# Changing a nanobody's contacts with a formyl transferase domain

The target was the formyl transferase N-terminal domain-containing protein from Rhizobium sp. Root149.

Target sequence: MPDHIREQARYCIGYHPSLLPLHPGKIAVAEAIAAGDRVTGGTVYHLTDAMDGGPIAFQDWCFIGKGETPADLWRRALGPMGLELLLKTVDHLAAYGFIPAEEQERV

Starting nanobody, numbered sequentially along the chain: DVQLQESGGGLVQAGGSLRLSCAASGSTSRILRMGWWRQAPGKEREFVARIWINGSITLADSVKGRFTISIDSAENTLALQMNRLKPEDTAVYYCYAQKGTAYWGQGTQVTVSS

Predicted structure:
């Protein structure tokens, strides 16, 4: 059967530099530092109408360094983490034919 | 990969207590968080409780004051102590762990009779 007959999955994914649902929004890295968090991380998630609220595909985490600025934390960990998680997402799609989607917790 | 096995479900009268357990095995280092969701027949899955790697705990408003979540790190076992159970707590309770992506147990039935 020709591949163009099969329904093509369309994924809109993004990377957010927090442990969603923690610290949604544009200043997530600075918020985690200001909150005194000892751990933070990054989330690859499905884009939906809910800003930063779509289902989670992959997450990872790291420690926040003592006295570390948002720019240093991004450069050292959260930026490279985003690349690694996006690559993992592509690899998962290639291997299994779908991207994981786990609903974010509602309190 | 992480494997999760729930236990402790059953039938209990309203006002009673149950303790659920979830044993984690496999690649269990660096699990970011563990927790519980539940689903009653004909209803959407509902968040119950979560504990993060740094020890932070979140409980759903519907169970605050009645349920307690804890981890026995020596045995890689997550527990949910459920007190003052109500018929509306009747559901299948699923353990989950987030490491990279989410892993789920098969669920354990909790039935609260009036």
């Amino acid at each position: 059967m020709p591949d163009h007959i099969r329904e093509q999955a369309r994924y809109c994914i993004g990377y957010h530099p927090s442990l969603l649902p923690l610290h949604p929004g544009k200043i997530a890295v600075a918020e985690a530092i200001a909150a005194g968090d000892r751990v933070t991380g990054g989330t690859v998630y499905h884009l939906t109408d809910a800003m930063d609220g779509g289902p989670i595909a992959f997450q990872d985490w790291c420690f926040i360094g003592k006295g570390e600025t948002p720019a240093d934390l991004w450069r050292r960990a959260l930026g490279p983490m985003g690349l690694e998680l996006l690559l993992k997402t592509v690899d998962h799609l290639a291997a299994y034919g779908f991207i994981p989607a786990e609903e974010q917790e509602r309190v | 990969d992480v494997q999760l096995q729930e236990s402790g479900g059953g039938l209990v009268q309203a006002g009673g207590s149950l303790r659920l357990s979830c044993a984690a095995s496999g690649s269990t280092s660096r699990i970011l968080r563990m927790g519980w969701w539940r689903q009653a027949p004909g209803k959407e899955r509902e968040f119950v409780a979560r504990i993060w790697i740094n020890g932070s705990i979140t409980l759903a408003d519907s169970v605050k004051g009645r349920f307690t979540i804890s981890i026995d790190s020596a045995e890689n076992t997550l527990a949910l102590q459920m007190n003052r159970l109500k018929p509306e707590d009747t559901a299948v309770y699923y353990c989950y762990a987030q490491k990279g992506t989410a892993y789920w147990g098969q669920g354990t039935q909790v039935t609260v009779s009036s």

All structures and binding changes here were predicted by computer, and none was measured in the lab.

1. Leu32Arg + Ala102Ile greatly weakened predicted binding compared with the starting design. The binder's Leu32, in CDR1, had rested against the target's Leu19, Gln59 and Trp61, while Ala102, in CDR3, touched the target's Glu102. The variant could not be placed reliably on the target. Arginine's charge may have suited the largely greasy patch poorly, though the bulkier isoleucine could also have contributed. The starting design remained the running best.

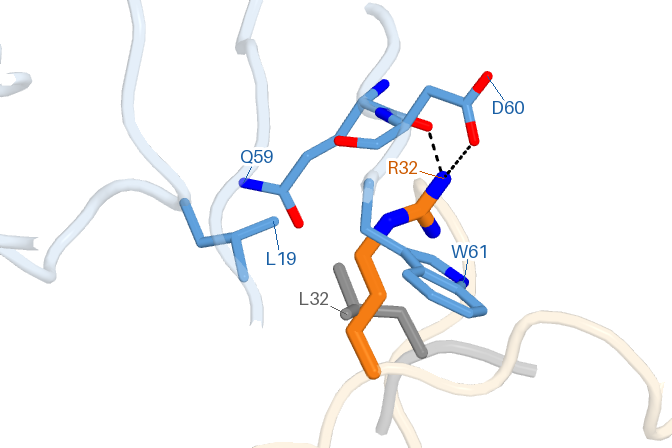
Leu32Arg near the target's Leu19, Gln59, Asp60 and Trp61, with the old side chain in gray, the new one in orange and target residues in blue. Only one of the repeated predictions is pictured each time, with dashes for its possible hydrogen bonds; the description keeps to bonds found in a majority of the models.

2. For predicted binding, Tyr96Ser + Ala102Met was roughly neutral. In CDR3, the short serine lost the tyrosine's hydrogen bond to the target's Glu105, while methionine kept alanine's contact with the target's Glu102. Elsewhere, the binder's Phe47 left Glu105 and its Gln98 gained a hydrogen bond to the target's Gln59. The tyrosine's bond was apparently dispensable, or its loss was offset. Neither change was kept.

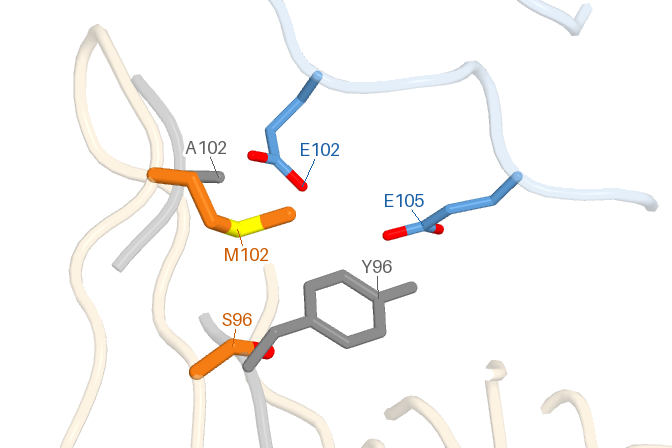
Tyr96Ser and Ala102Met with the target's Glu102 and Glu105.

3. With Arg30Leu + Gly100Asp, predicted affinity fell sharply, and no dependable complex emerged. Arg30, in CDR1, had formed a salt bridge with the target's Asp60, lain against its Trp61 and hydrogen-bonded with that residue's backbone. Leucine could not supply the charge. Gly100, in CDR3, had bonded backbone to backbone with the target's Gln59, and aspartate there may have been repelled by the neighboring Asp60.

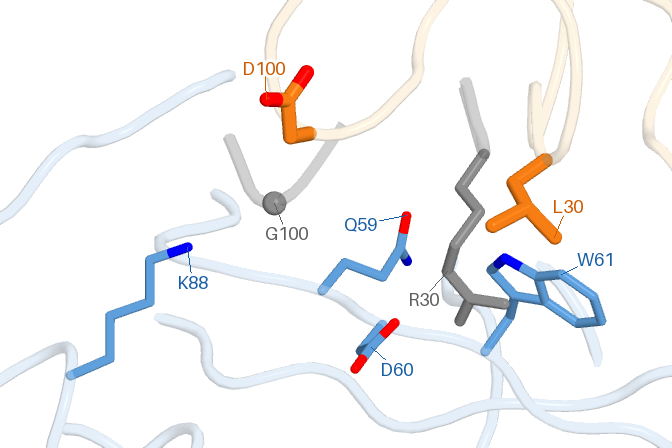
Arg30Leu and Gly100Asp beside the target's Gln59, Asp60, Trp61 and Lys88.

4. Leu32Phe + Thr101Ile weakened modelled binding severely and left the binder's position uncertain. Phenylalanine kept position 32 hydrophobic, but its rigid ring may not have fitted between the target's Leu19 and Trp61. Thr101, in CDR3, had touched the target's Phe58 and hydrogen-bonded to the backbone of Ala57. Isoleucine branches like threonine but lacks its hydroxyl. Either change could explain the loss.

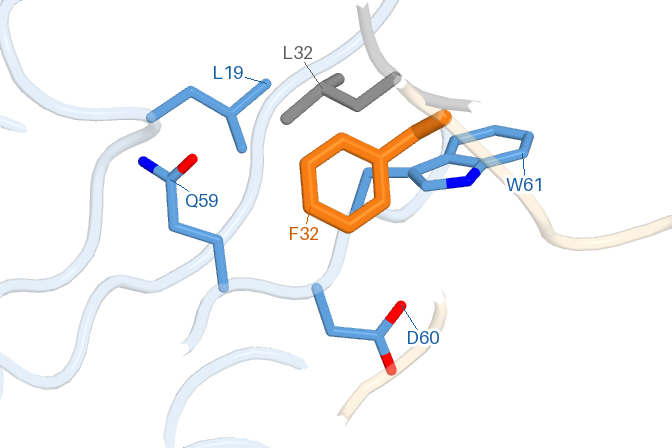
Leu32Phe among the target's Leu19, Gln59, Asp60 and Trp61.

5. For binding to the target, Arg33Tyr + Thr58Arg was predicted to be highly detrimental. Arg33, in CDR1, had made a salt bridge with the target's Glu105 and a hydrogen bond to its Gln59. Thr58, in CDR2, had leaned on the target's Val107. The variant had no convincing bound arrangement, plausibly because tyrosine removed a positive partner for Glu105, although a long, charged arginine beside Val107 was also suspect.

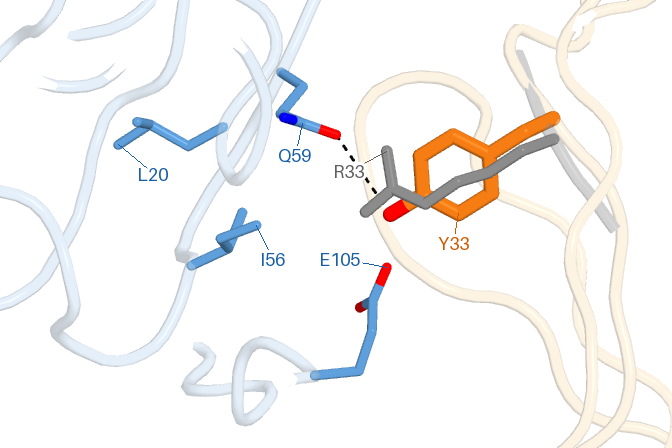
Arg33Tyr with the target's Leu20, Ile56, Gln59 and Glu105.

6. With Leu59Trp + Thr101Tyr, computed affinity fell, though less steeply than with the previous variant. The binder's Leu59, in CDR2, had only grazed the target's Val107, while Thr101 sat close against the target's strand at Ala57 and Phe58. Both replacements were large aromatics, so crowding was possible, but the predicted complex was too uncertain to show it.

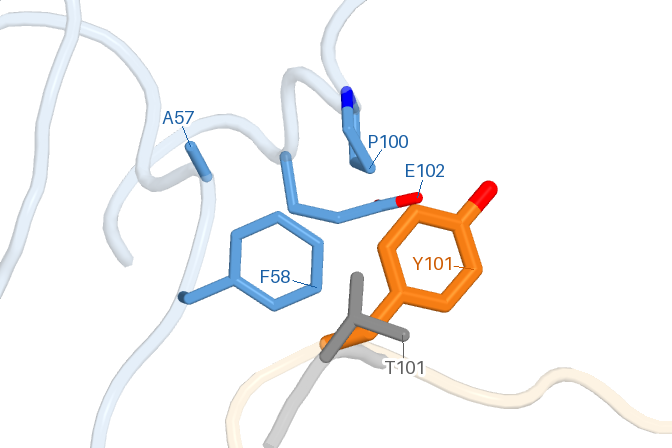
Thr101Tyr, laid onto the earlier design's pose, near the target's Ala57, Phe58, Pro100 and Glu102.

7. Leu32Ala + Gly100Ile was predicted to weaken binding greatly, and the binder found no well-defined position. Alanine probably left a gap where leucine had reached the target's Leu19, Gln59 and Trp61. Isoleucine added considerable bulk at the point where the binder's backbone met that of the target's Gln59.

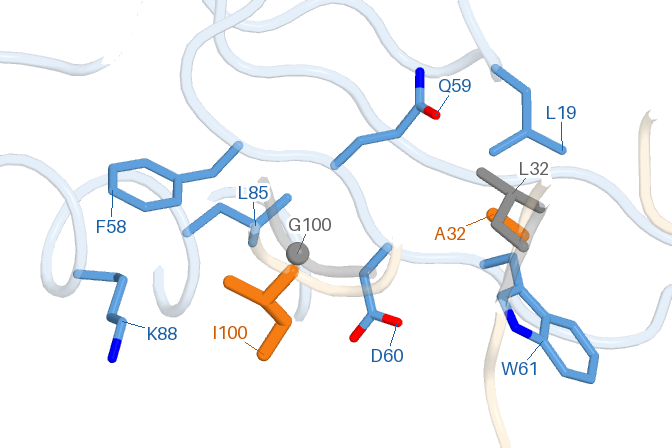
Leu32Ala and Gly100Ile with the target's Leu19, Phe58 to Trp61, Leu85 and Lys88.

8. For modelled binding, Asn54Gly + Gly100Ile was detrimental, again without a reliable complex. Asn54, in CDR2, had touched the target's Val39, and glycine removed that side chain while probably loosening the loop. Isoleucine at position 100 had now appeared in two weaker variants. That hinted at a poor fit, although both carried another change.

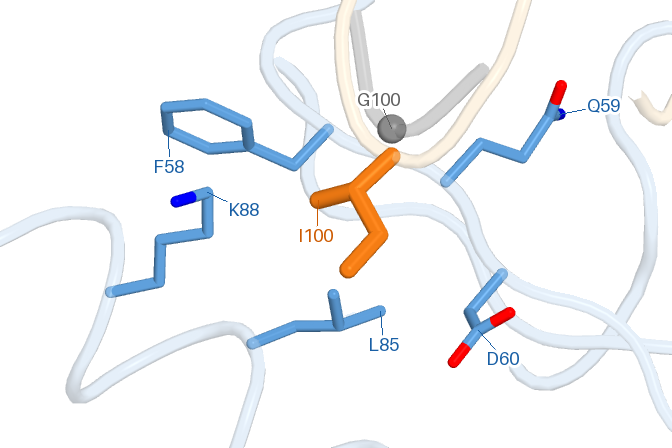
Gly100Ile beside the target's Phe58, Gln59, Asp60, Leu85 and Lys88.

9. With Arg50Ile + Ala102Glu, expected affinity dropped steeply, and the docking became uncertain. Arg50, in CDR2, had lain against the target's Glu105 and formed a salt bridge with it, which isoleucine could not do. The new glutamate took a position that had touched the target's own Glu102. Repulsion between those acids was a plausible cause, but this pair could not separate it from the lost salt bridge.

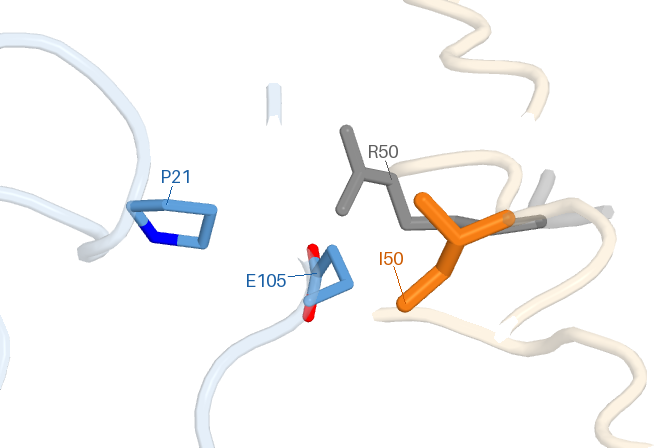
Arg50Ile near the target's Pro21 and Glu105.

10. Arg30Phe + Arg33Gln weakened computed binding by a wide margin and gave no trustworthy complex. The changes removed both CDR1 salt bridges, to the target's Asp60 and Glu105. Phenylalanine might still lie against the target's Trp61, and glutamine can hydrogen-bond, but neither offers the positive charge that this acidic surface seemed to favor.

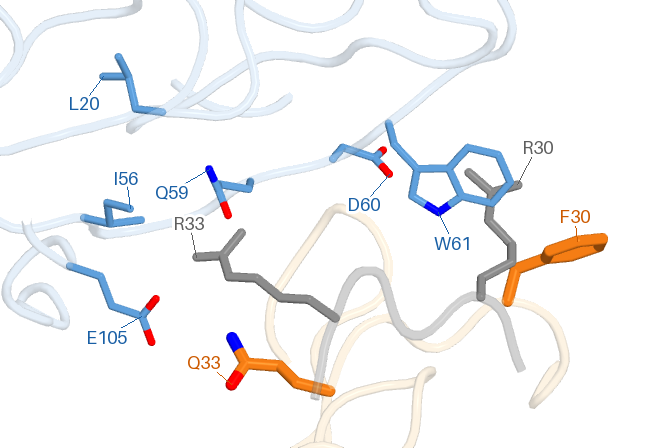
Arg30Phe and Arg33Gln with the target's Leu20, Ile56, Gln59, Asp60, Trp61 and Glu105.

11. For predicted binding, Arg30Asn + Trp52Asn was strongly detrimental, leaving the binding mode unresolved. Asparagine at position 30 had neither arginine's reach along the target's Trp61 nor its charge for Asp60. In CDR2, Trp52 had covered the target's Leu19 and Leu22, and a small polar side chain would probably leave those leucines exposed. The starting design was still the running best.

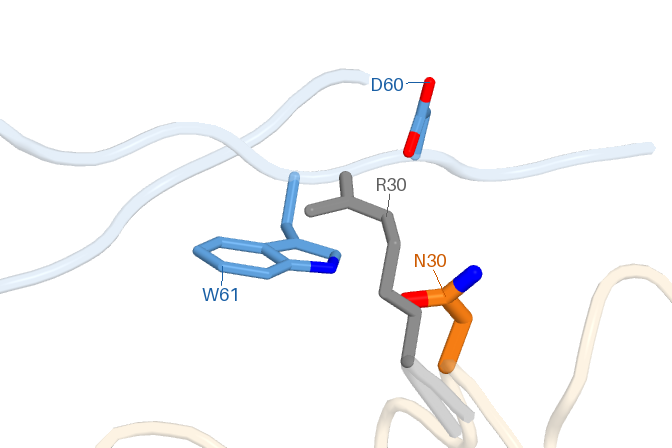
Arg30Asn next to the target's Asp60 and Trp61.

12. With Arg50Ile + Gly100Val, predicted affinity rose. Valine preserved the backbone hydrogen bond to the target's Gln59 and added contacts with its Phe58, Asp60 and the helix residue Lys88, apparently filling space that glycine had left empty. Isoleucine gave up the salt bridge to the target's Glu105 but still touched that residue.

The new packing was the likeliest source of the gain, though neither change was tried alone. The result also showed that Arg50 was not indispensable, shifting suspicion for variant 9 toward Ala102Glu. Both changes were carried forward in the new running best.

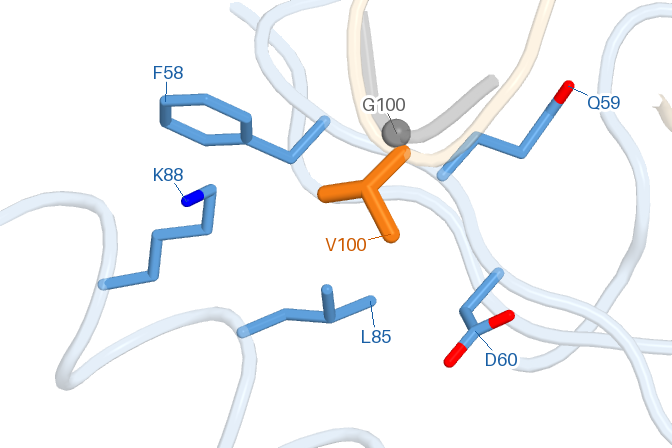
Gly100Val among the target's Phe58, Gln59, Asp60, Leu85 and Lys88.

13. Ile50Arg + Val100Met greatly weakened predicted binding relative to the new running best, and a reliable complex was lost. Restoring the arginine that had paired with the target's Glu105 made this simply the starting design with methionine at position 100. Since the start had docked with glycine there, methionine was the likely problem, perhaps too long for the space by the target's Phe58, Asp60 and Lys88.

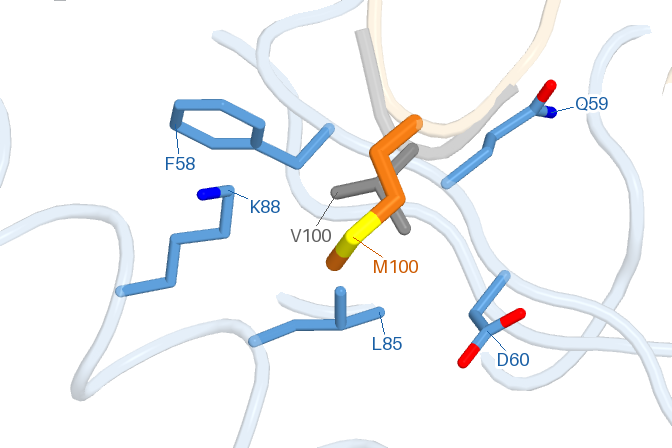
Val100Met with the target's Phe58, Gln59, Asp60, Leu85 and Lys88.

14. For binding to the target, Leu32Gln + Trp52Ile was computed to be very detrimental, with no settled placement. Both original side chains had touched the target's Leu19, with Leu32 also reaching Trp61 and Trp52 reaching Leu22. Glutamine made one position polar and isoleucine shrank the other, probably eroding a shared hydrophobic patch from both sides.

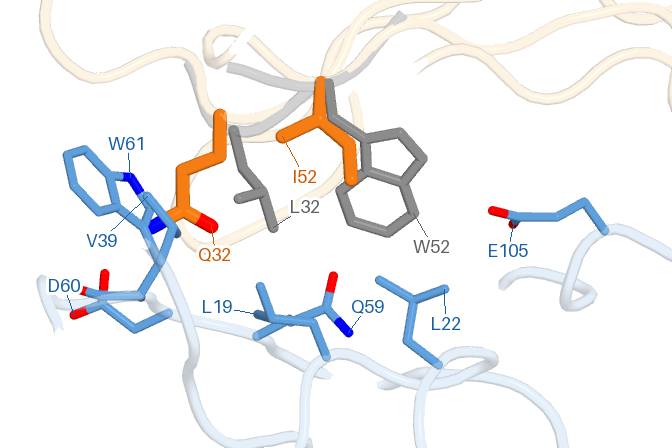
Leu32Gln and Trp52Ile, laid onto the earlier design's pose, near the target's Leu19, Leu22, Val39, Gln59, Trp61 and Glu105.

15. With Gln98Asp + Val100Ile, modelled affinity fell a long way, and the complex was poorly defined. Gln98, in CDR3, had only brushed the target's Gln59, but aspartate brought negative charge toward an acidic surface. Isoleucine is just one carbon larger than the valine that had nestled against the target's Phe58, Asp60 and Lys88. Its third appearance in a weaker variant suggested a tight size limit, without proving one.

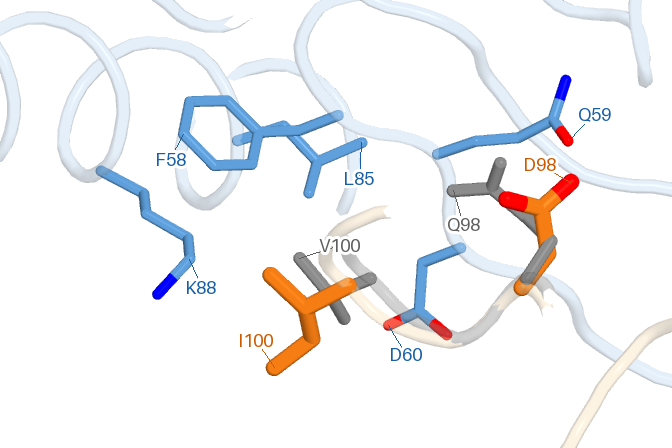
Gln98Asp and Val100Ile, laid onto the earlier design's pose, beside the target's Phe58, Gln59, Asp60, Leu85 and Lys88.

16. Arg30Leu + Leu32Arg sharply weakened expected binding and gave no credible docking. The swap preserved CDR1's composition and net charge, but took arginine away from the target's Asp60 and put it where leucine had met Leu19 and Trp61. Placement of the charge appeared to matter more than the total.

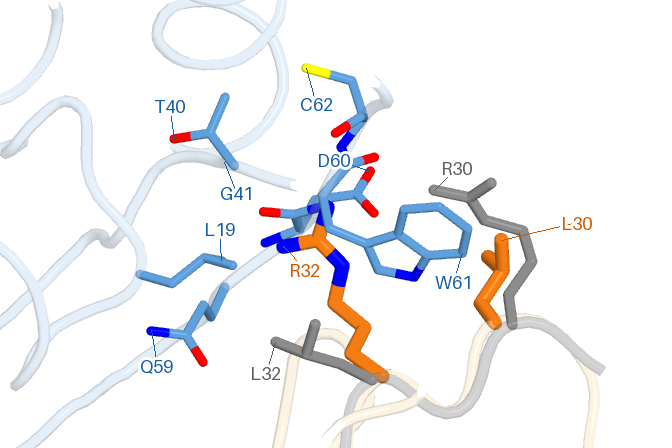
Arg30Leu and Leu32Arg, laid onto the earlier design's pose, with the target's Leu19, Gln59, Asp60, Trp61 and Cys62.

17. For predicted binding, Arg33Lys + Leu59Gln was beneficial. Lysine kept the salt bridge to the target's Glu105 but lost arginine's hydrogen bond to the target's Gln59. The binder's new glutamine, like the leucine before it, only skimmed the target's Val107, and the framework residue Phe47 gained a contact with the target's Arg106. These small shifts did not clearly explain the gain or assign it to either change. Both were kept in the new running best.

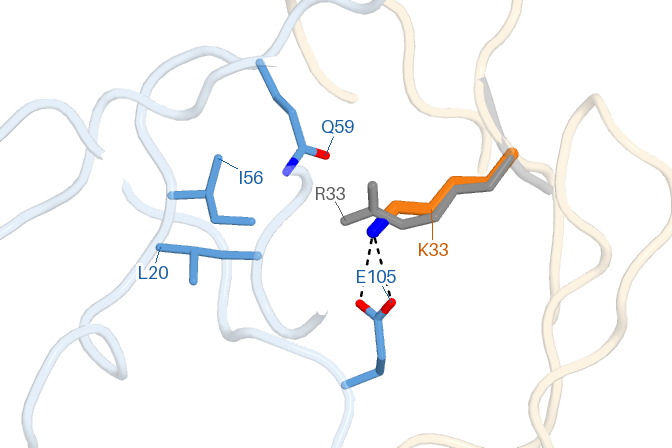
Arg33Lys near the target's Leu20, Ile56, Gln59 and Glu105.

Variant 17 was the best design overall, carrying Arg33Lys + Arg50Ile + Leu59Gln + Gly100Val. Its interface was modelled with confidence, and its predicted binding was far better than that of the start.

Final sequence: DVQLQESGGGLVQAGGSLRLSCAASGSTSRILKMGWWRQAPGKEREFVAIIWINGSITQADSVKGRFTISIDSAENTLALQMNRLKPEDTAVYYCYAQKVTAYWGQGTQVTVSS

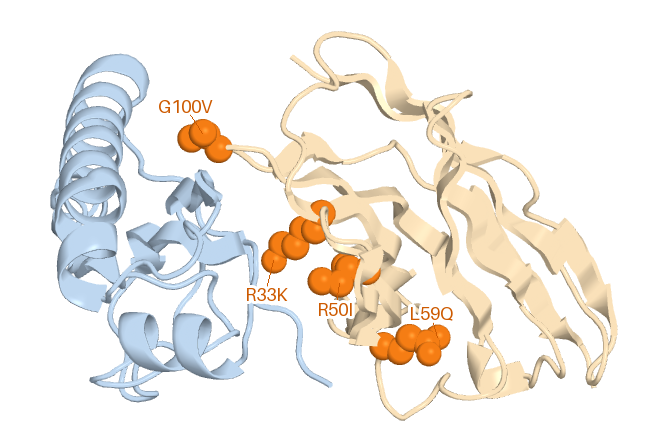
The whole final complex, with the target in pale blue, the binder in pale orange and the side chains that differ from the start as orange spheres.

Because changes came in pairs, the lessons for single positions were inferences. Along the target's strand from Phe58 to Trp61, the predictions favored arginine at binder position 30, pairing with Asp60 and lying against Trp61. They also favored a compact valine at 100, which added packing while keeping the backbone bond to the target's Gln59, and a small threonine at 101 against Phe58. Over the hydrophobic patch formed by the target's Leu19, Leu22 and Trp61, they favored the original Leu32 and Trp52, with the unchanged Ile53 alongside.

At the target's Glu105, the predictions favored a positive charge at binder position 33, with lysine in the best design, while position 50 could be hydrophobic. The binder's framework residues Trp37, Phe47, Asp61 and Trp104 also met the target's loop from Glu102 to Val107, but were never varied.

The predictions argued against removing the charge at binder positions 30 or 33, replacing Leu32, shrinking Trp52, or going larger than valine at 100 or threonine at 101. They also argued against adding acidic side chains to CDR3, where they would face a target surface already rich in negative charge.